Our target is a PAS domain-containing protein from Rhodospirillales.

Here is its sequence: MSQKAAPSLELDDSRLQRLFAYWLEKRGDRPFPAKAAIDPVEFSYILGYVTLVDVEASPRRYRFRLDGSILVALSGADYTGRYLDELPGAEYVAFIKDTYDRVVDSGEPHRYRKNGLFDQQHFSEETIILPLGDNPPAVDMLMVAVIPGDLPHQEEGKVVL

And here is the starting minibinder: MSEEEKKWKIIKEIILWLALLSGNSLDDWTEEQIEAYKELKRESKNMSPEEFKKRLQEIIESN

The two are predicted to dock like this:
């Protein structure tokens, strides 16, 4: 019954740790939770930091279903209804696509921390990508939680994710 | 932000999530519905959760 070892992710942010534990609980013995198993009331502590992404097949494309309200406020853009491959910033888009592809191909969660220098300002984020799907091994949706790190100025529209 | 405003924001986010997870796929929404939804989110700062839910339902039902 417990032949699937719990995935282990080294997470720094406590809200991400809680969300990952929640995802593991809802996963149970499946490769990943069904979409209906996810209840936003149960993870309200991080809700505005989460983006939902639909995974389309044949061809594979990623479409933003819900862009969390805090992330929209920080970035200045609401990508709801847009496809990842239609966004500007080819290098950033390629990076994001690679992380989403990793999760869809494996069915396993992925965590990354991105630090960088943009226009002489440091930025950081800690991001977890959690697969969901009704018919494993097909991943139908990604739950992407992004916690911006400590920056000198994290004003709306100035945080690069 | 007051504690009341924080609670309103969380409740509105939950309302939004429940609407989008309960089978209201964006694939079935028109461009007009998507834009109305985005405008509602921008307008919602001082909107009560009850008004927000009503407005969101009207967008969903507008075909």
């Amino acid at each position: 019954m417990s032949q699937k070892a719990a995935p282990s992710l080294e997470l720094d942010d406590s809200r991400l740790q809680r969300l990952f534990a929640y995802w593991l609980e809802k996963r149970g013995d499946r490769p990943f939770p069904a979409k209906a198993a996810i209840d936003p009331v149960e993870f309200s502590y991080i809700l505005g930091y989460v983006t939902l992404v639909d995974v389309e097949a044949s061809p594979r494309r990623y479409r933003f279903r819900l862009d969390g309200s805090i992330l929209v406020a920080l970035s200045g853009a609401d990508y709801t209804g847009r496809y990842l491959d239609e966004l500007p910033g080819a290098e950033y888009v390629a990076f994001i696509k690679d992380t989403y592809d990793r999760v869809v191909d494996s069915g396993e969660p992925h965590r990354y921390r991105k630090n960088g220098l943009f226009d002489q300002q440091h930025f950081s984020e800690e991001t977890i990508i959690l697969p969901l799907g009704d018919n494993p091994p097909a991943v139908d949706m990604l739950m992407v939680a992004v916690i911006p790190g400590d920056l000198p100025h994290q004003e709306e529209g100035k945080v690069v994710l | 932000m007051s504690e009341e405003e924080k609670k309103w924001k969380i409740i509105k986010e939950i309302i939004l999530w429940l609407a989008l997870l309960s089978g209201n796929s964006l694939d079935d929404w028109t461009e007009e519905q998507i834009e109305a939804y985005k405008e509602l989110k921008r307008e919602s700062k001082n909107m009560s959760p009850e008004e927000f839910k009503k407005r969101l339902q009207e967008i969903i039902e507008s075909n």

Every structure and every effect we discuss is a computed prediction, with no experimental confirmation.

We begin with E13S+L20W+L21K, in the binder's first helix. Glu13 lies against the target's Leu47 and Gly48 and hydrogen-bonds to Ser69. Leu20 touches target Leu66 and makes a backbone hydrogen bond to Arg65, while Leu21 grazes target Ile38, Pro40 and Leu52. Predicted affinity after these substitutions is sharply reduced, and no reliable bound structure emerges. Any of the three could be responsible. The starting design remains the parent, meaning the best so far, on which we build.

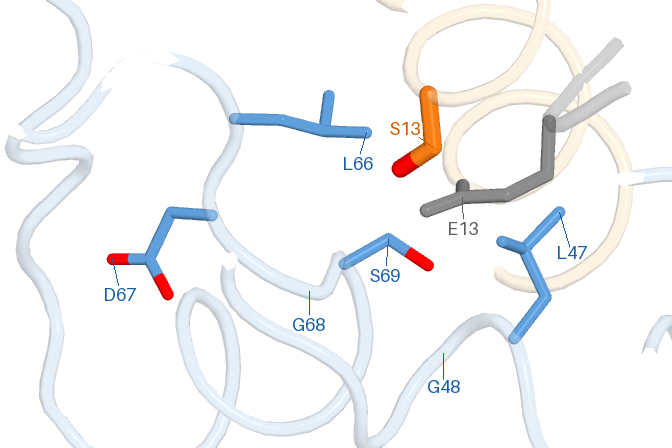
E13S near target Leu47, Gly48 and Ser69, with the old side chain gray, the new one orange and target residues blue. Only one of the repeated predictions is pictured each time, with dashes for its possible hydrogen bonds; the description keeps to bonds found in a majority of the models.

Next comes E13D+L18H+L21Y. Alongside Glu13 and Leu21, this replaces binder Leu18, which rests on target Pro40. Upon these substitutions, the complex is predicted to form far less readily, and the binder cannot be placed with confidence. Aspartate keeps the charge but is one carbon shorter, so it may fall short of target Ser69, although the two new rings could also interfere.

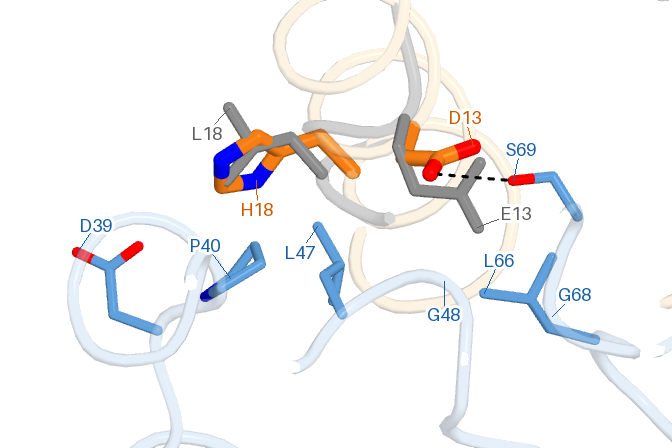
E13D and L18H, with target Pro40, Leu47 and Ser69.

Now take E13Q alone. Binder Glu13 bonds to both the side chain and the backbone of target Ser69, and glutamine offers the same reach without the charge. If E13Q is made, modelled binding is likely to be much poorer. We get no trustworthy contacts, but we can infer that this site prefers a carboxylate, which accepts hydrogen bonds through both oxygens, to an amide.

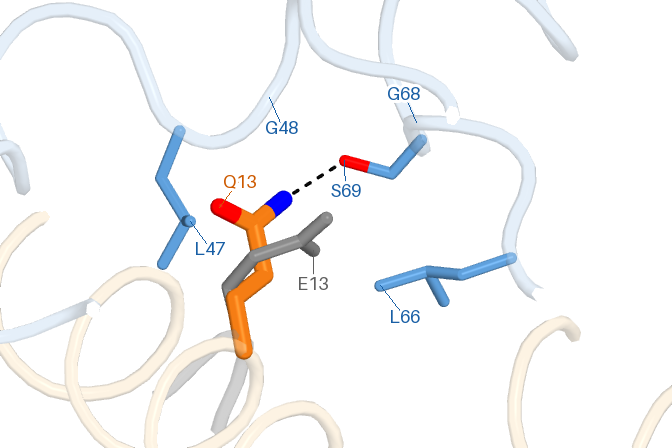
E13Q beside target Leu47, Gly48 and Ser69.

L16P+D27P+K38Y spans the binder. Leu16, in the first helix, contacts target Leu66. Asp27, in the following loop, forms a salt bridge with target Arg63. Lys38, in the second helix, hydrogen-bonds to the backbone of target Asp78 and Thr80. If we introduce these substitutions, what we see is much looser predicted binding, with no settled arrangement. Proline may disrupt the helix, and the loss of either polar contact may add to that.

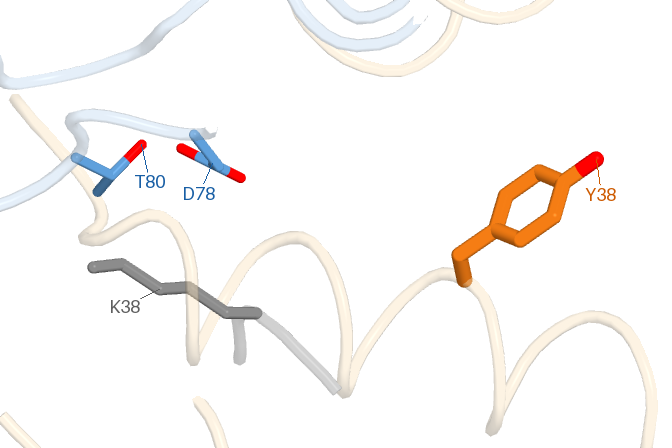
K38Y overlaid on the parent's pose, beside target Asp78 and Thr80.

With I14N we return to the first helix, where binder Ile14 nestles against target Val41 and Leu47. The I14N variant is predicted to bind far worse, and its position on the target is uncertain. Asparagine probably pays to shed water against these greasy side chains and gets no hydrogen bond from them in return.

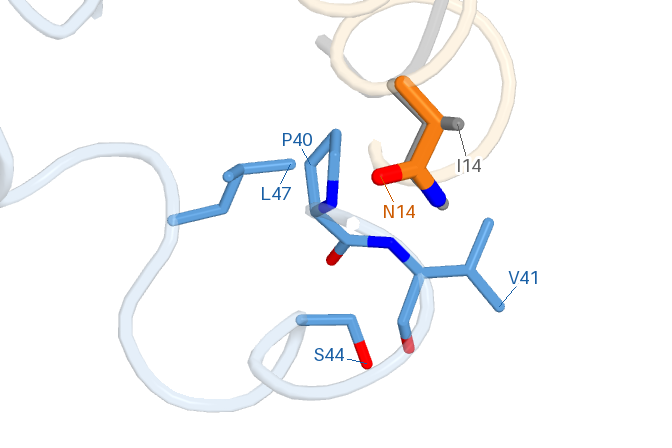
I14N among target Pro40, Val41, Ser44 and Leu47.

E13D+L20A+I34V shortens three binder side chains: Glu13 at target Ser69, Leu20 at target Leu66, and Ile34, which skims target Arg63 and Thr80 from the second helix. This mutant is expected to bind much less avidly than the parent. There is no dependable complex to inspect. The result fits a need for glutamate's reach, though lost hydrophobic contact could matter too.

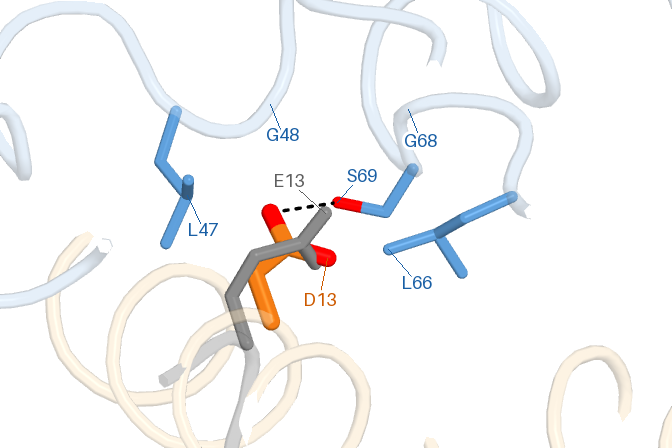
E13D with target Leu47, Gly48 and Ser69.

Consider L18R+L20F+D27Y. Binder Leu18 and Leu20 cover target Pro40 and Leu66, respectively, and Asp27 pairs with target Arg63 while sitting near the like charge of Glu56. Predicted affinity after these substitutions is essentially unchanged. Arg18 still touches Pro40 and adds a salt bridge to target Asp39. Phe20 keeps the backbone bond and lies against target Arg65 and Leu66. Tyr27 gives up the salt bridge, but leans on Arg63 and hydrogen-bonds to target Asp54. Elsewhere, target Thr80 loses binder Lys38 and gains Leu26. Gains and losses plausibly cancel, and we keep the parent.

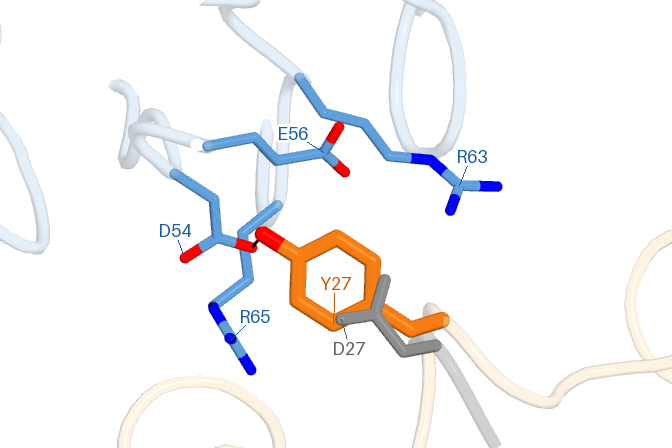
D27Y with target Asp54, Glu56, Arg63 and Arg65.

I34V+K38R+K41H lies entirely in the second helix. Binder Ile34 and Lys38 sit by target Thr80, while Lys41 forms a salt bridge with target Asp78 and bonds to the backbone of Asp67. Upon this change, the computed complex forms far less readily and has no clear geometry. Histidine is shorter than lysine and mostly neutral, so a lost salt bridge is one candidate, but we cannot separate it from the other substitutions.

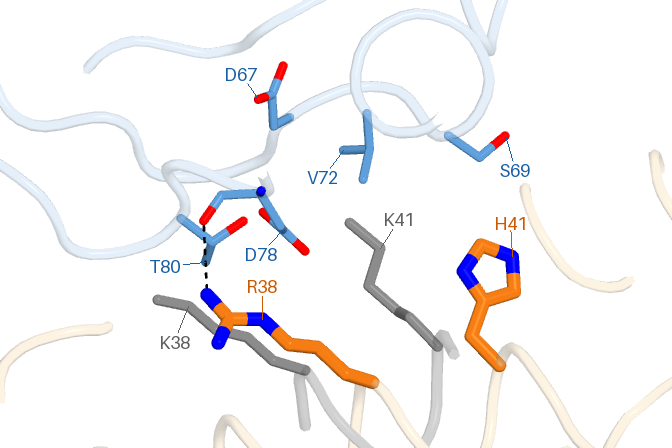
K38R and K41H facing target Asp67, Asp78 and Thr80.

E13D+W17K+L20G revisits binder Glu13 and Leu20 and also replaces Trp17, whose ring sits among target Pro40, Phe43, Leu47, Val50, Leu52 and Leu66. If these substitutions are made, binding is predicted to be much poorer. The binder finds no convincing placement. A charge in that hydrophobic pocket is probably costly, and glycine may loosen the helix as well.

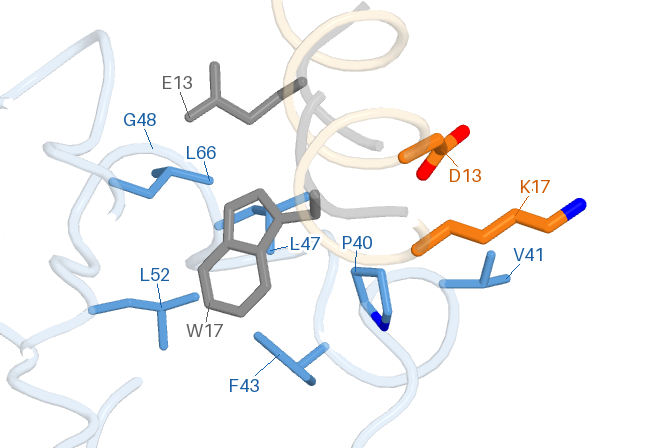
W17K and E13D overlaid on the parent's pose, with target Pro40, Phe43, Leu47, Leu52 and Leu66.

In W17V+S25Y+Y37H, the same tryptophan changes along with binder Ser25, a loop residue brushing target Arg65, and Tyr37, which meets target Thr80 from the second helix. If we introduce this set, we see far looser modelled binding, and the contacts are unresolved. Valine is hydrophobic but probably too small for the pocket, though its two companions may share the blame.

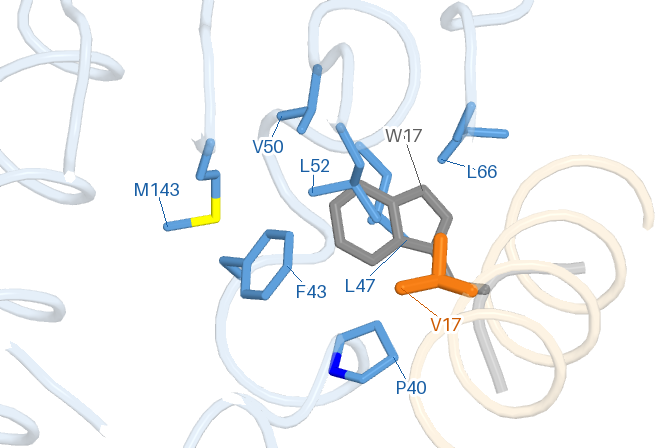
W17V amid target Phe43, Leu47, Val50, Leu52 and Leu66.

I14V+I34L+K41L alters binder Ile14, by target Val41 and Leu47, the lightly engaged Ile34, and Lys41, the partner of target Asp78. This variant binds far worse in the prediction, without a well-defined complex. Leucine cannot make lysine's side-chain bonds, and valine offers less surface than isoleucine, so several explanations remain open.

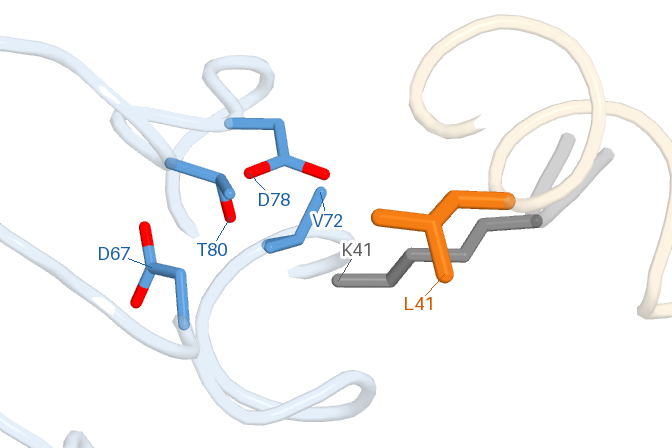
K41L overlaid on the parent's pose, near target Asp67, Val72, Asp78 and Thr80.

K9Q+L16K+L18V runs along the first helix. Binder Lys9 only just reaches target Ile70, while Leu16 and Leu18 contact target Leu66 and Pro40. The mutant should, by the computation, bind much less avidly than the parent. With no credible bound structure, we can only suspect that a charge beside Leu66 contributes.

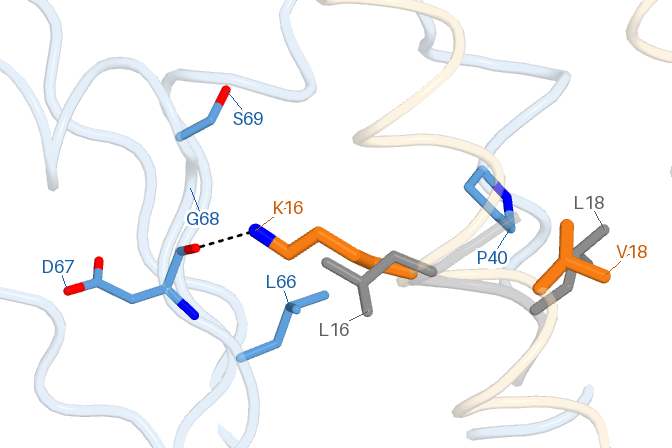
L16K and L18V, with target Pro40, Leu66 and Ser69.

Now we try I34R by itself, where binder Ile34 makes only glancing contact with target Arg63 and Thr80. Predicted affinity after I34R is greatly reduced, and the binding mode is unclear. Such light contacts do not explain so large an effect. Repulsion from Arg63 is possible, as is a disturbance of the binder's own fold.

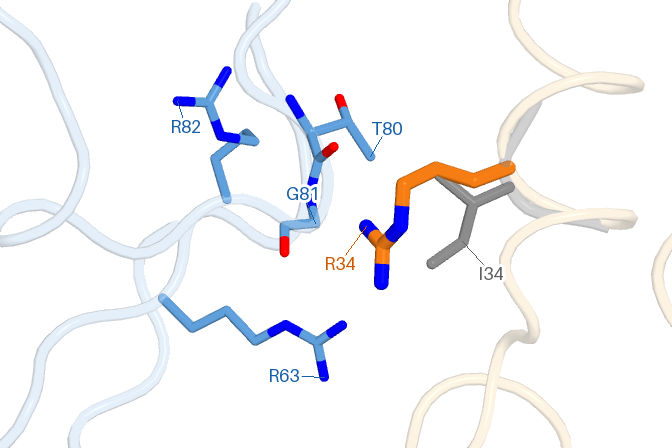
I34R overlaid on the parent's pose, near target Arg63, Thr80 and Arg82.

S22R sits in the loop after the first helix, where binder Ser22 has no consistent contact with the target. Upon S22R, the complex is predicted to form more readily. Arg22 has no persistent partner either, so the contacts do not explain the gain. An effect on loop shape or overall charge is conceivable. This design becomes the parent.

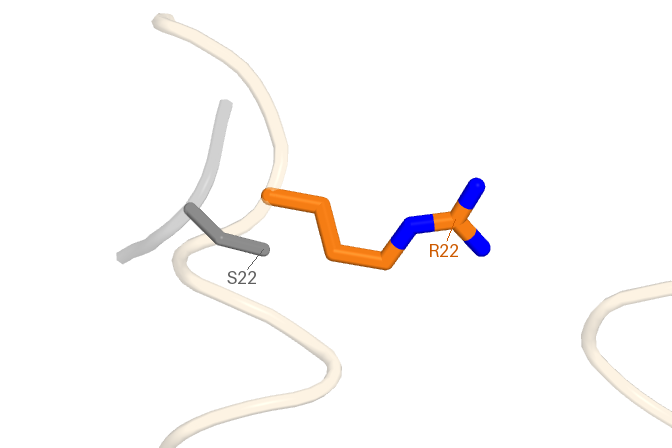
S22R, with no target residue near enough to draw.

On that background, W17M replaces the binder ring held among target Phe43, Leu47, Leu52 and their neighbours. If W17M is made, we expect much poorer binding. No firm placement emerges, but this time the tryptophan substitution stands alone. Flexible, hydrophobic methionine apparently cannot stand in for a broad, rigid ring.

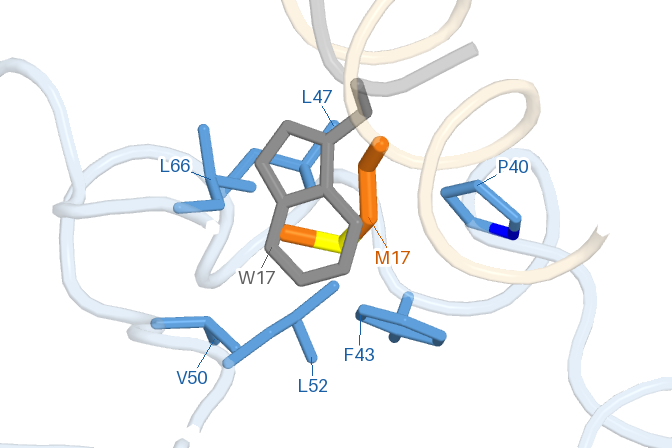
W17M among target Pro40, Phe43, Leu47, Val50, Leu52 and Leu66.

Next is L20M+Y37E+K41Y. In this parent, binder Leu20 lies against target Arg65 and Leu66, Tyr37 grazes that same leucine, and Lys41 engages target Asp67, Ser69 and Asp78. If we introduce all three, what we see is much looser computed binding, with no interface we can trust. Removing a positive charge and adding a negative one may suit the acidic Asp78 region badly, though methionine's part is unknown.

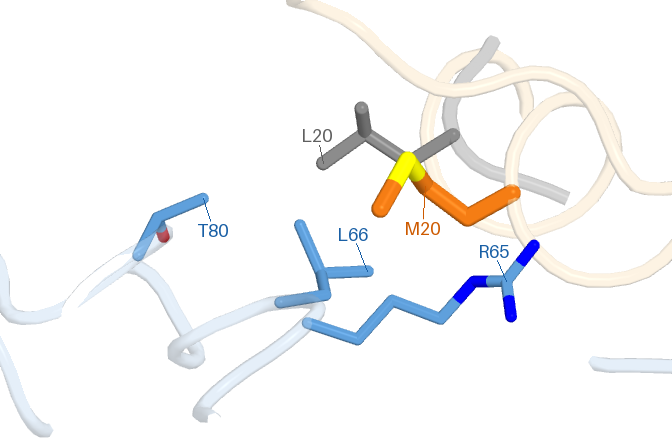
L20M beside target Arg65, Leu66 and Thr80.

S25D changes the binder's loop where Ser25 lightly touches target Asp54 and Arg65. The S25D variant is predicted to bind worse. Asp25 gains a salt bridge to Arg65, but also sits near the negative Asp54. Other contacts shift too, with binder Leu26 leaving target Arg63, for example. Repulsion and rearrangement may outweigh the new bridge, so we keep serine.

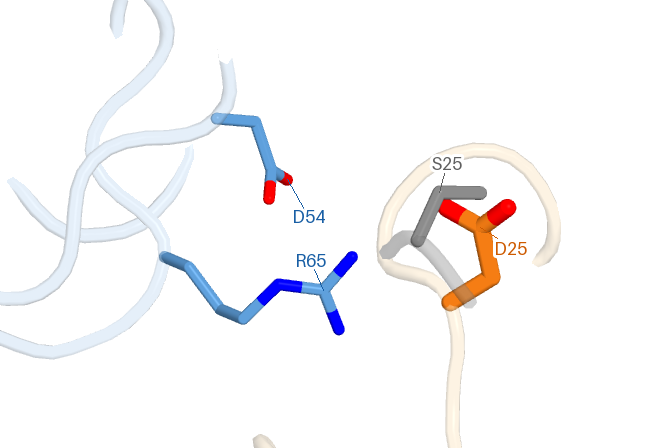
S25D with target Asp54 and Arg65.

L18V+L20I+K53F changes binder Leu18, on target Pro40, and Leu20, on target Arg65 and Leu66, plus Lys53 in the third helix, which has no regular target contact. This mutant is expected to bind more avidly than the parent, and it takes the parent's place. Val18 only skims Pro40. Ile20 keeps the backbone bond and the Leu66 contact and reaches target Thr80, while binder Leu21 shifts from Pro40 to Arg65. Phe53 makes no lasting contact with the target. Repacking around Ile20 may help, or Phe53 may act through the fold, but none can be credited alone.

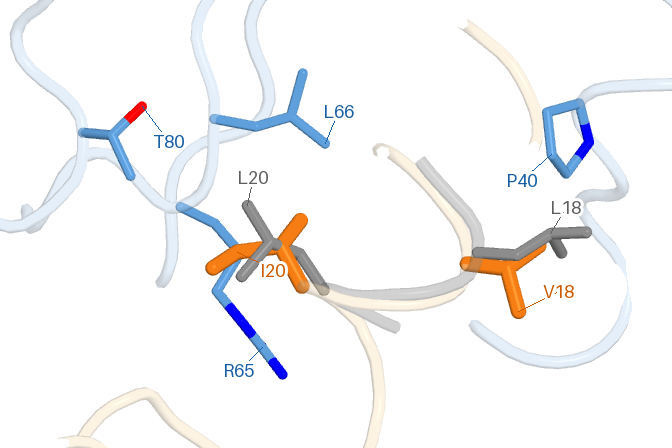
L20I and L18V, with target Pro40, Arg65, Leu66 and Thr80.

The best design overall therefore carries L18V+L20I+S22R+K53F. It has a confidently modelled interface and is predicted to bind far better than the start.

Here is its sequence: MSEEEKKWKIIKEIILWVAILRGNSLDDWTEEQIEAYKELKRESKNMSPEEFFKRLQEIIESN

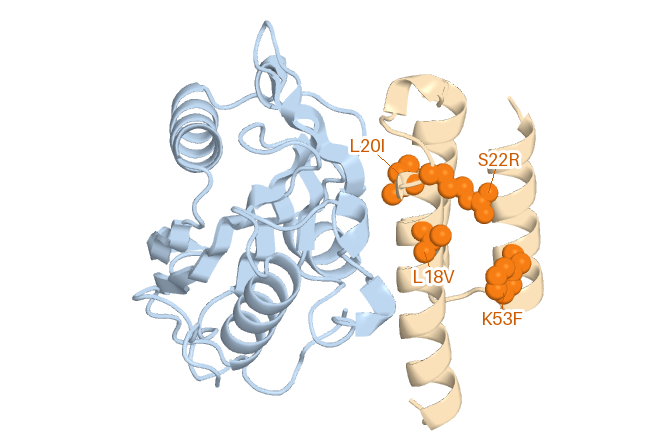
The final complex, with the target pale blue, the binder pale orange and side chains that differ from the start as orange spheres.

So what does this target want? In the binder's first helix, the predictions favor tryptophan at 17 for the hydrophobic pocket, glutamate at 13 for target Ser69, and a hydrophobic residue such as isoleucine at 14 for target Val41 and Leu47. Single substitutions support each of these. In the best design, binder Ile20, Arg22, Gly23 and Asn24 also hold target Arg65 through backbone hydrogen bonds, and binder Asp27 pairs with target Arg63. Keeping binder Lys38 and Lys41 beside target Asp78 and Thr80 looks favorable, although that evidence comes from combined substitutions.

Binder positions 18, 20 and 27 allow some variety, and the best predicted combination has Val18 and Ile20 together with Arg22 and Phe53. The predictions argue against shrinking Trp17, neutralizing Glu13, making position 14 polar, or placing a charge near a like charge on the target, as Asp25 does and Arg34 may.